The target is human alsin (ALS2).

Target sequence: GYIASLHELATTERRFYSKLSDIKSQILRPLLSLENLGTTTTVQLLQEVASRFSKLCYLIGQHGASLSSFLHGVKEARSLVILKHSSLFLDSYTEYCTSITNFLVMGGFQLLAKPAIDFLNKNQELLQDLSEVNDENTQLMEILNTLFFLPIRRLHNYAKVLLKLATCFEVASPEYQKLQDSSSCYECLALHLGRK

Starting nanobody, numbered sequentially along the chain: QVQLVETGGGLVQPGGSLRLSCTASGFTFTYYAMNWVRQAPGKGLEWLSGIVPTGGTTYYADSVKGRFTISRDNAKNTLYLQMNSLQPDDTAVYFCAKGGRWFDYFSSPDAFDIWGQGTQVTVSS

Predicted complex (target, then binder):
Amino acid sequence: GYIASLHELATTERRFYSKLSDIKSQILRPLLSLENLGTTTTVQLLQEVASRFSKLCYLIGQHGASLSSFLHGVKEARSLVILKHSSLFLDSYTEYCTSITNFLVMGGFQLLAKPAIDFLNKNQELLQDLSEVNDENTQLMEILNTLFFLPIRRLHNYAKVLLKLATCFEVASPEYQKLQDSSSCYECLALHLGRK
Amino acid sequence: QVQLVETGGGLVQPGGSLRLSCTASGFTFTYYAMNWVRQAPGKGLEWLSGIVPTGGTTYYADSVKGRFTISRDNAKNTLYLQMNSLQPDDTAVYFCAKGGRWFDYFSSPDAFDIWGQGTQVTVSS
């Protein structure tokens, strides 16, 4: 029902926030702390990725907190609508995905210096766990690609949960229409960012 | 010696503009994200804006977005804050602060390791 689907959204959002937080603290922060990371251009592109990633992670954390507050009766129901139509939240997904795409187009992780590559290889099990790649024979570069595009998978998941929530309302109701519009917004964005 | 020095504060009328400068010495300025923070009388520290090491990406608190512009000149080791449409609520001591090797959106003023002494901005008729 409605409450169960909201709990699912809140639970999976907190789980996704935790995953992004682990990527930031366990992968991005140590990687960018290395003295010899690569060429100036490669380092600058990765710095942009990390900054945009941290903003997205922050906003997802705020969204998870808002959902928890709503479920405890503290927040207005409009928080779901605000998030679904919030340009700040959607722009952050777009900005992040643009930055990772730019980094990968310019050679990506393959152009990092040896100490950076060694760090990533040493942490391959962690990277595989975080990315949820099931095949243990998956190459490091494929694991990294899967990991850093998890936000697109999350956009598809938002769309699905929002449709599930919409089924709890009459088709003619304002609530149904708002949830359908939000689901379509997330799905369109996911498809647009996935083509890059 | 590692140092950040702010200049450009002063008295301005509501609706007016000021440009703050922050000159860095004693560390490699171009390696680090930089920040502006203010403290109004009797209030805590309020993060205002941040900028990545290259200057290519900027971040703003909602309270100043659209009115303030952060920039940097890496050749001159100088950070800037252009402040437009100033209001009495903008009255504060303004600080520049050194961040890390990249701009982490989770950063709070407590995490910054090097600070300037601040420059006073007063907005009043």

All structures and effects on binding here were computed by structure prediction, not measured.

Round 1 made the CDR3 change F103S, which was probably inferior to the start by the score. Either residue hydrogen-bonded to alsin's S51 through its backbone. The possible cost lay in CDR2, where T57 lost its hydrogen bonds to the target's E48 and R52, although new bonds formed elsewhere. F103 stayed.

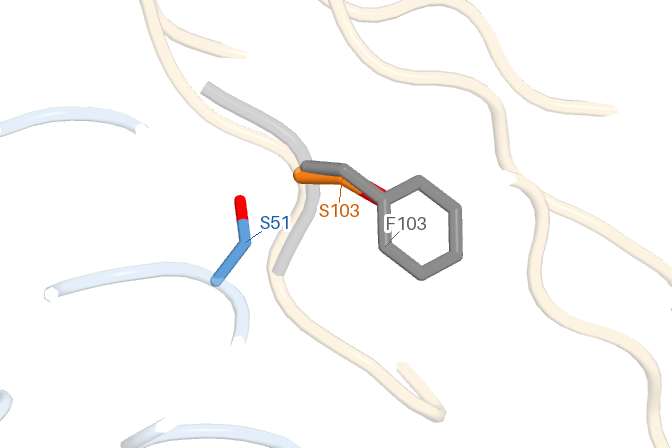
F103S beside target S51, with the old side chain in gray, the new one in orange and the target in blue. Each close-up shows one of several predicted models, with close polar atoms joined by dashes; the description keeps to bonds found in a majority of the models.

Round 2 combined T57H in CDR2 with W102L in CDR3 and ranked far lower than the parent sequence. T57 had hydrogen-bonded to alsin's E48 and R52, while W102 had spread across its K24, R29, L32, Q47, A50, S51 and S54. The variant could not be placed reliably, and neither change could be blamed alone. Both were dropped.

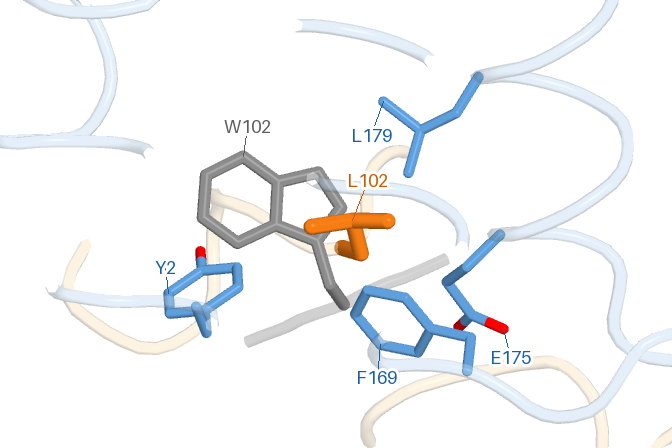
W102L with the old binder laid onto the new pose, near target Y2, F169, E175 and L179.

In round 3, D104H in CDR3 was far inferior by the score. The aspartate had formed salt bridges with alsin's K24 and R29, and with histidine the binding mode became uncertain. Removing a negative charge from beside that basic patch was the likely cause, and D104 remained.

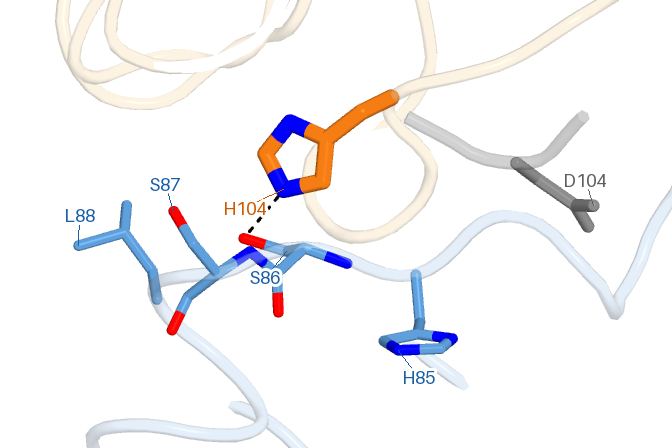
D104H with the old binder superimposed on the new pose, near target H85, S86, S87 and L88.

Round 4 paired T57S with W102Y and ranked higher. Serine preserved the hydroxyl and the hydrogen bonds to the target's E48 and R52. Tyrosine covered less of alsin than tryptophan had, resting against L32, Q47 and A50. Those contacts did not explain the gain, and neither change was tested alone. The pair entered the parent sequence.

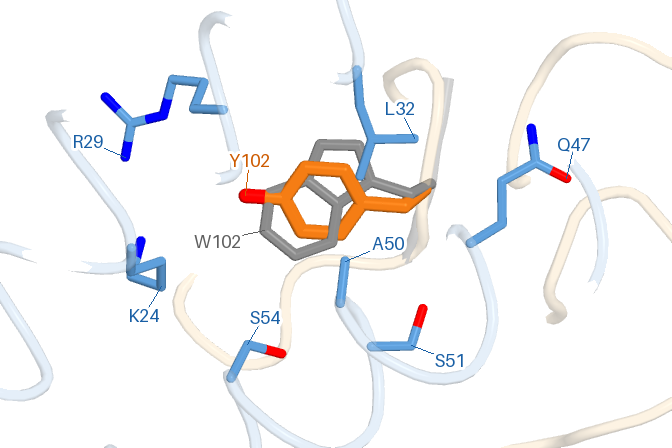
W102Y among target K24, R29, L32, Q47, A50, S51 and S54.

The CDR2 change V52W, in round 5, ranked far lower and was discarded. Valine had only grazed alsin's E48 and S51, and the tryptophan variant had no dependable placement. There was probably too little room against the helix for an indole ring.

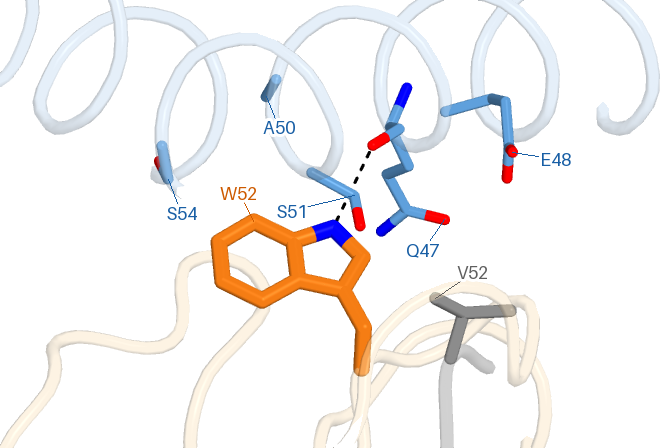
V52W near target Q47, E48, A50, S51 and S54.

Round 6 tried S57N, which was inferior by a wide margin. Serine's hydrogen bonds to the target's E48 and R52 gave way to an uncertain complex. Asparagine can also form hydrogen bonds, but its longer amide may not have matched a geometry that suited serine and threonine. S57 was retained.

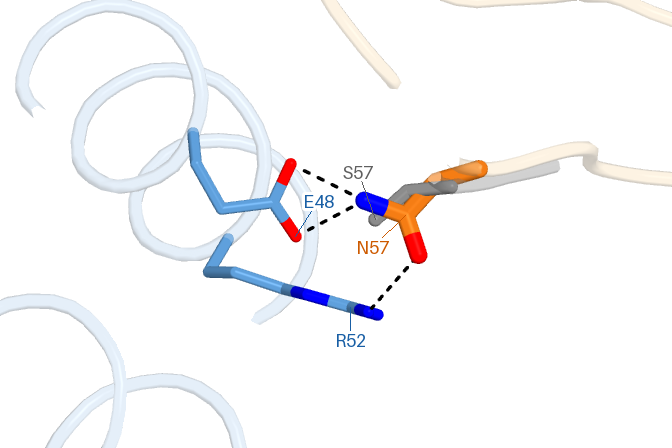
S57N beside target E48 and R52.

With T54G in CDR2, round 7 ranked far higher. Threonine had leaned on alsin's Q44, which glycine hardly reached. The backbone of binder F103 gained a hydrogen bond to target S54, while binder Y102 lost contact with target Q47. Removing the branched side chain may have relieved crowding or allowed an easier loop turn. G54 was carried forward.

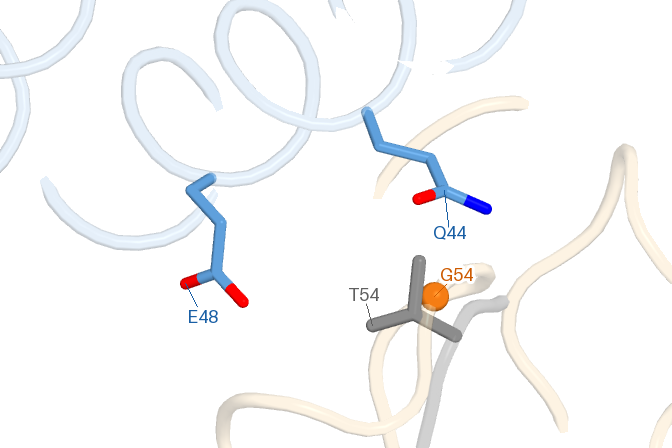
T54G beside target Q44 and E48.

Round 8 introduced V52H and was far inferior to the new parent sequence. In place of valine's light contact with alsin's E48 and S51, there was no trustworthy arrangement to inspect. As with tryptophan, a ring seemed too bulky here, and the change was dropped.

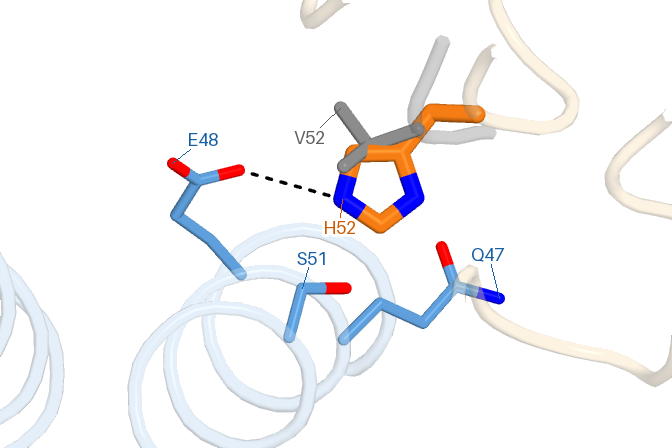
V52H near target Q47, E48 and S51.

V52S, in round 9, was slightly superior by the score. Serine hydrogen-bonded to the target's E48, which valine had merely brushed, so a small hydroxyl plausibly suited that carboxylate better. The bond to alsin's R52 passed from binder S57 to the backbone of G56, and alsin's S54 gained a bond from binder D104 while losing the one from F103. S52 joined the parent sequence.

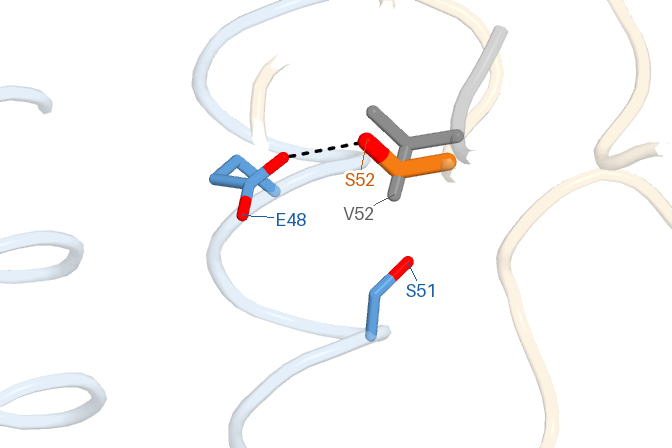
V52S beside target E48 and S51.

Round 10 made the change G54Y and ranked far lower. Tyrosine lay against alsin's Q44 and Q47, giving more local contact than glycine had. However, binder Y31 lost its backbone hydrogen bond to target Q47, and binder R101 lost its packing and hydrogen bond with target L32. The ring may have shifted the other loops, consistent with glycine also outranking threonine. G54 stayed.

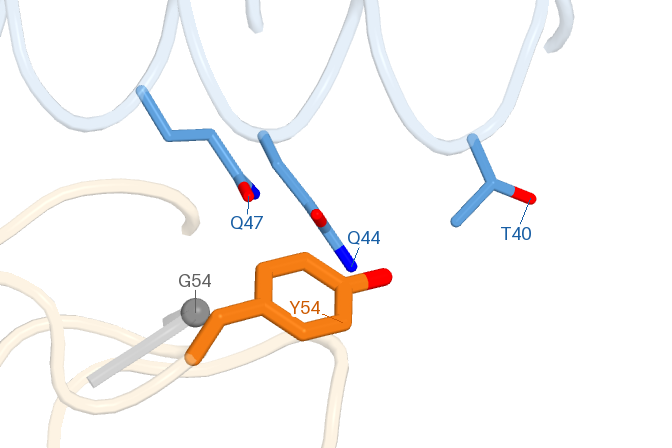
G54Y near target T40, Q44 and Q47.

In round 11, F103Y ranked about level with the parent sequence and was not adopted. The backbone hydrogen bond to alsin's S51 persisted, and binder G56 picked up one to target E48. Given the probable loss with serine, an aromatic ring here may have supported the loop, with the added hydroxyl mattering little.

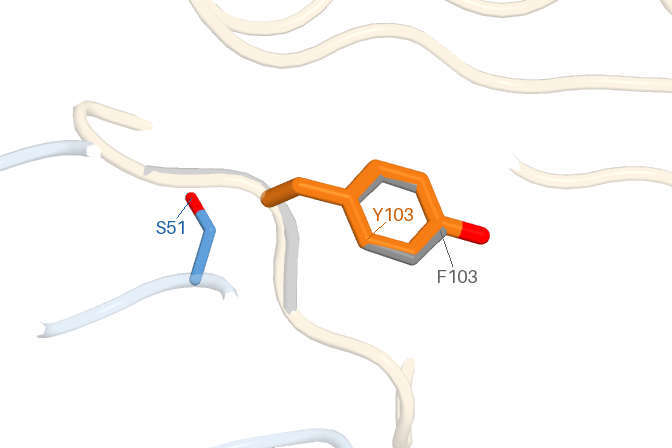
F103Y beside target S51.

Y102M, the change in round 12, proved far inferior by the score. Methionine still touched alsin's L32 and A50, but traded S51 for K24 and R29. Nearby, binder Y105 stopped packing against target S54, binder F106 left target K24, and binder R101 lost its bond to the backbone of target L34. A flexible chain perhaps organized CDR3 less well than a rigid ring. Y102 was kept.

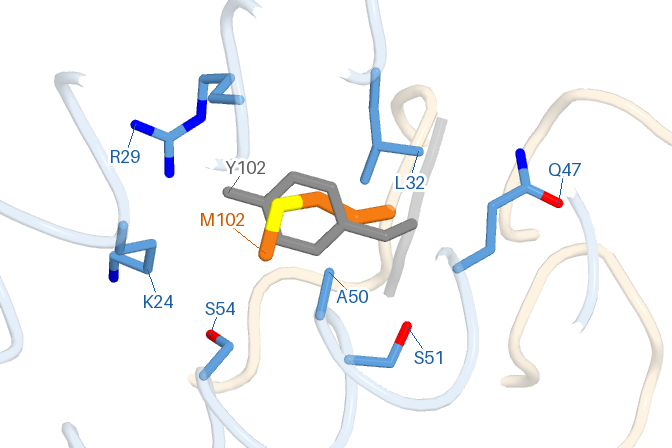
Y102M among target K24, R29, L32, Q47, A50, S51 and S54.

Round 13 tested Y102F, which ranked lower. Phenylalanine likewise held alsin's L32 and A50 and left S51, reaching K24, R29 and S54 instead. Binder R101 lost its hold on target L32, and binder D104 lost its hydrogen bond to target S54. Tyrosine's hydroxyl had shown no hydrogen bond to the target, so it may have helped indirectly by orienting the ring. Tyrosine again remained.

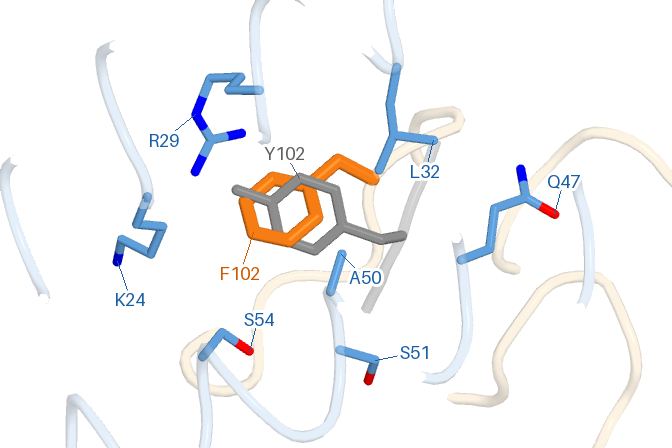
Y102F among target K24, R29, L32, Q47, A50, S51 and S54.

In round 14, the CDR3 change S107Y ranked far lower and was set aside. Neither residue made lasting contact with alsin. Some contacts formed elsewhere, but binder Y59 came away from target K55 and binder R101 lost its bond to the backbone of target L34. With no direct contact to explain the result, a disturbed loop shape was one possibility.

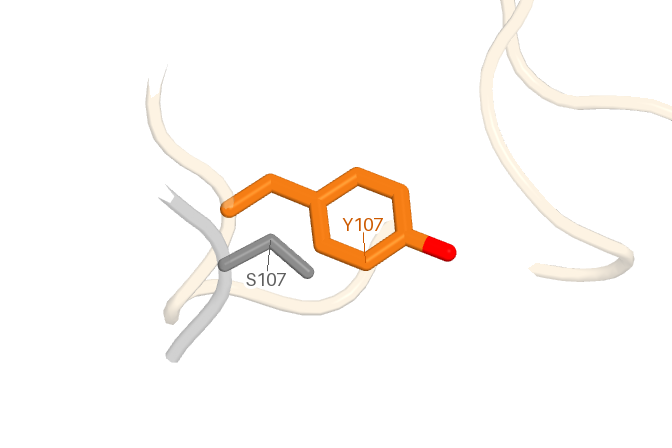
S107Y, with no target residue close enough to be drawn.

The best design overall came from round 9 and carried V52S, T54G, T57S and W102Y. It ranked far higher than the start, and its interface was predicted with confidence.

Final sequence: QVQLVETGGGLVQPGGSLRLSCTASGFTFTYYAMNWVRQAPGKGLEWLSGISPGGGSTYYADSVKGRFTISRDNAKNTLYLQMNSLQPDDTAVYFCAKGGRYFDYFSSPDAFDIWGQGTQVTVSS

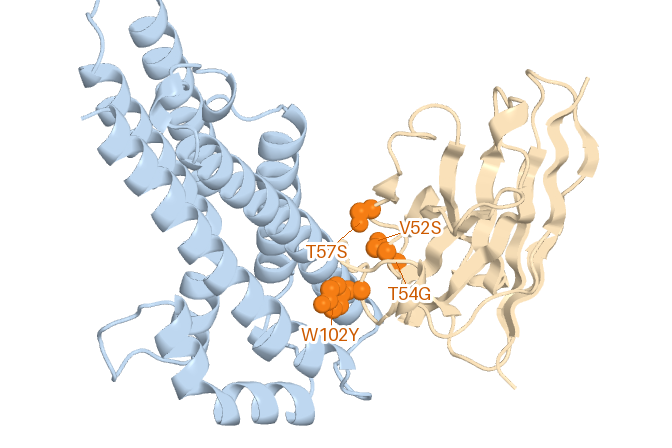
The whole final complex, with alsin in pale blue, the nanobody in pale orange and the side chains that differ from the start as orange spheres.

On this mostly helical site, the predictions favored a compact CDR2. That meant serines at binder positions 52 and 57 to hydrogen-bond with alsin's E48, and glycine at 54 opposite its Q44. Around them, binder P53 and Y59 rested on target Q47 and K55, respectively, while the backbones of binder Y31 and G56 bonded to target Q47 and R52.

In CDR3, they favored tyrosine at 102 against alsin's L32, A50 and S51, probably an aromatic residue at 103, and aspartate at 104 to pair with its K24. Binder R101 engaged the target loop at L32 and L34, and binder Y105 and F106 covered the helix around target Y58, though those positions were never varied. The changes to avoid were rings at binder positions 52, 54 and 107, asparagine at 57, histidine at 104, and methionine or, less severely, phenylalanine at 102. A side chain that touched more of alsin did not reliably improve predicted binding, especially when its neighbors lost contacts of their own.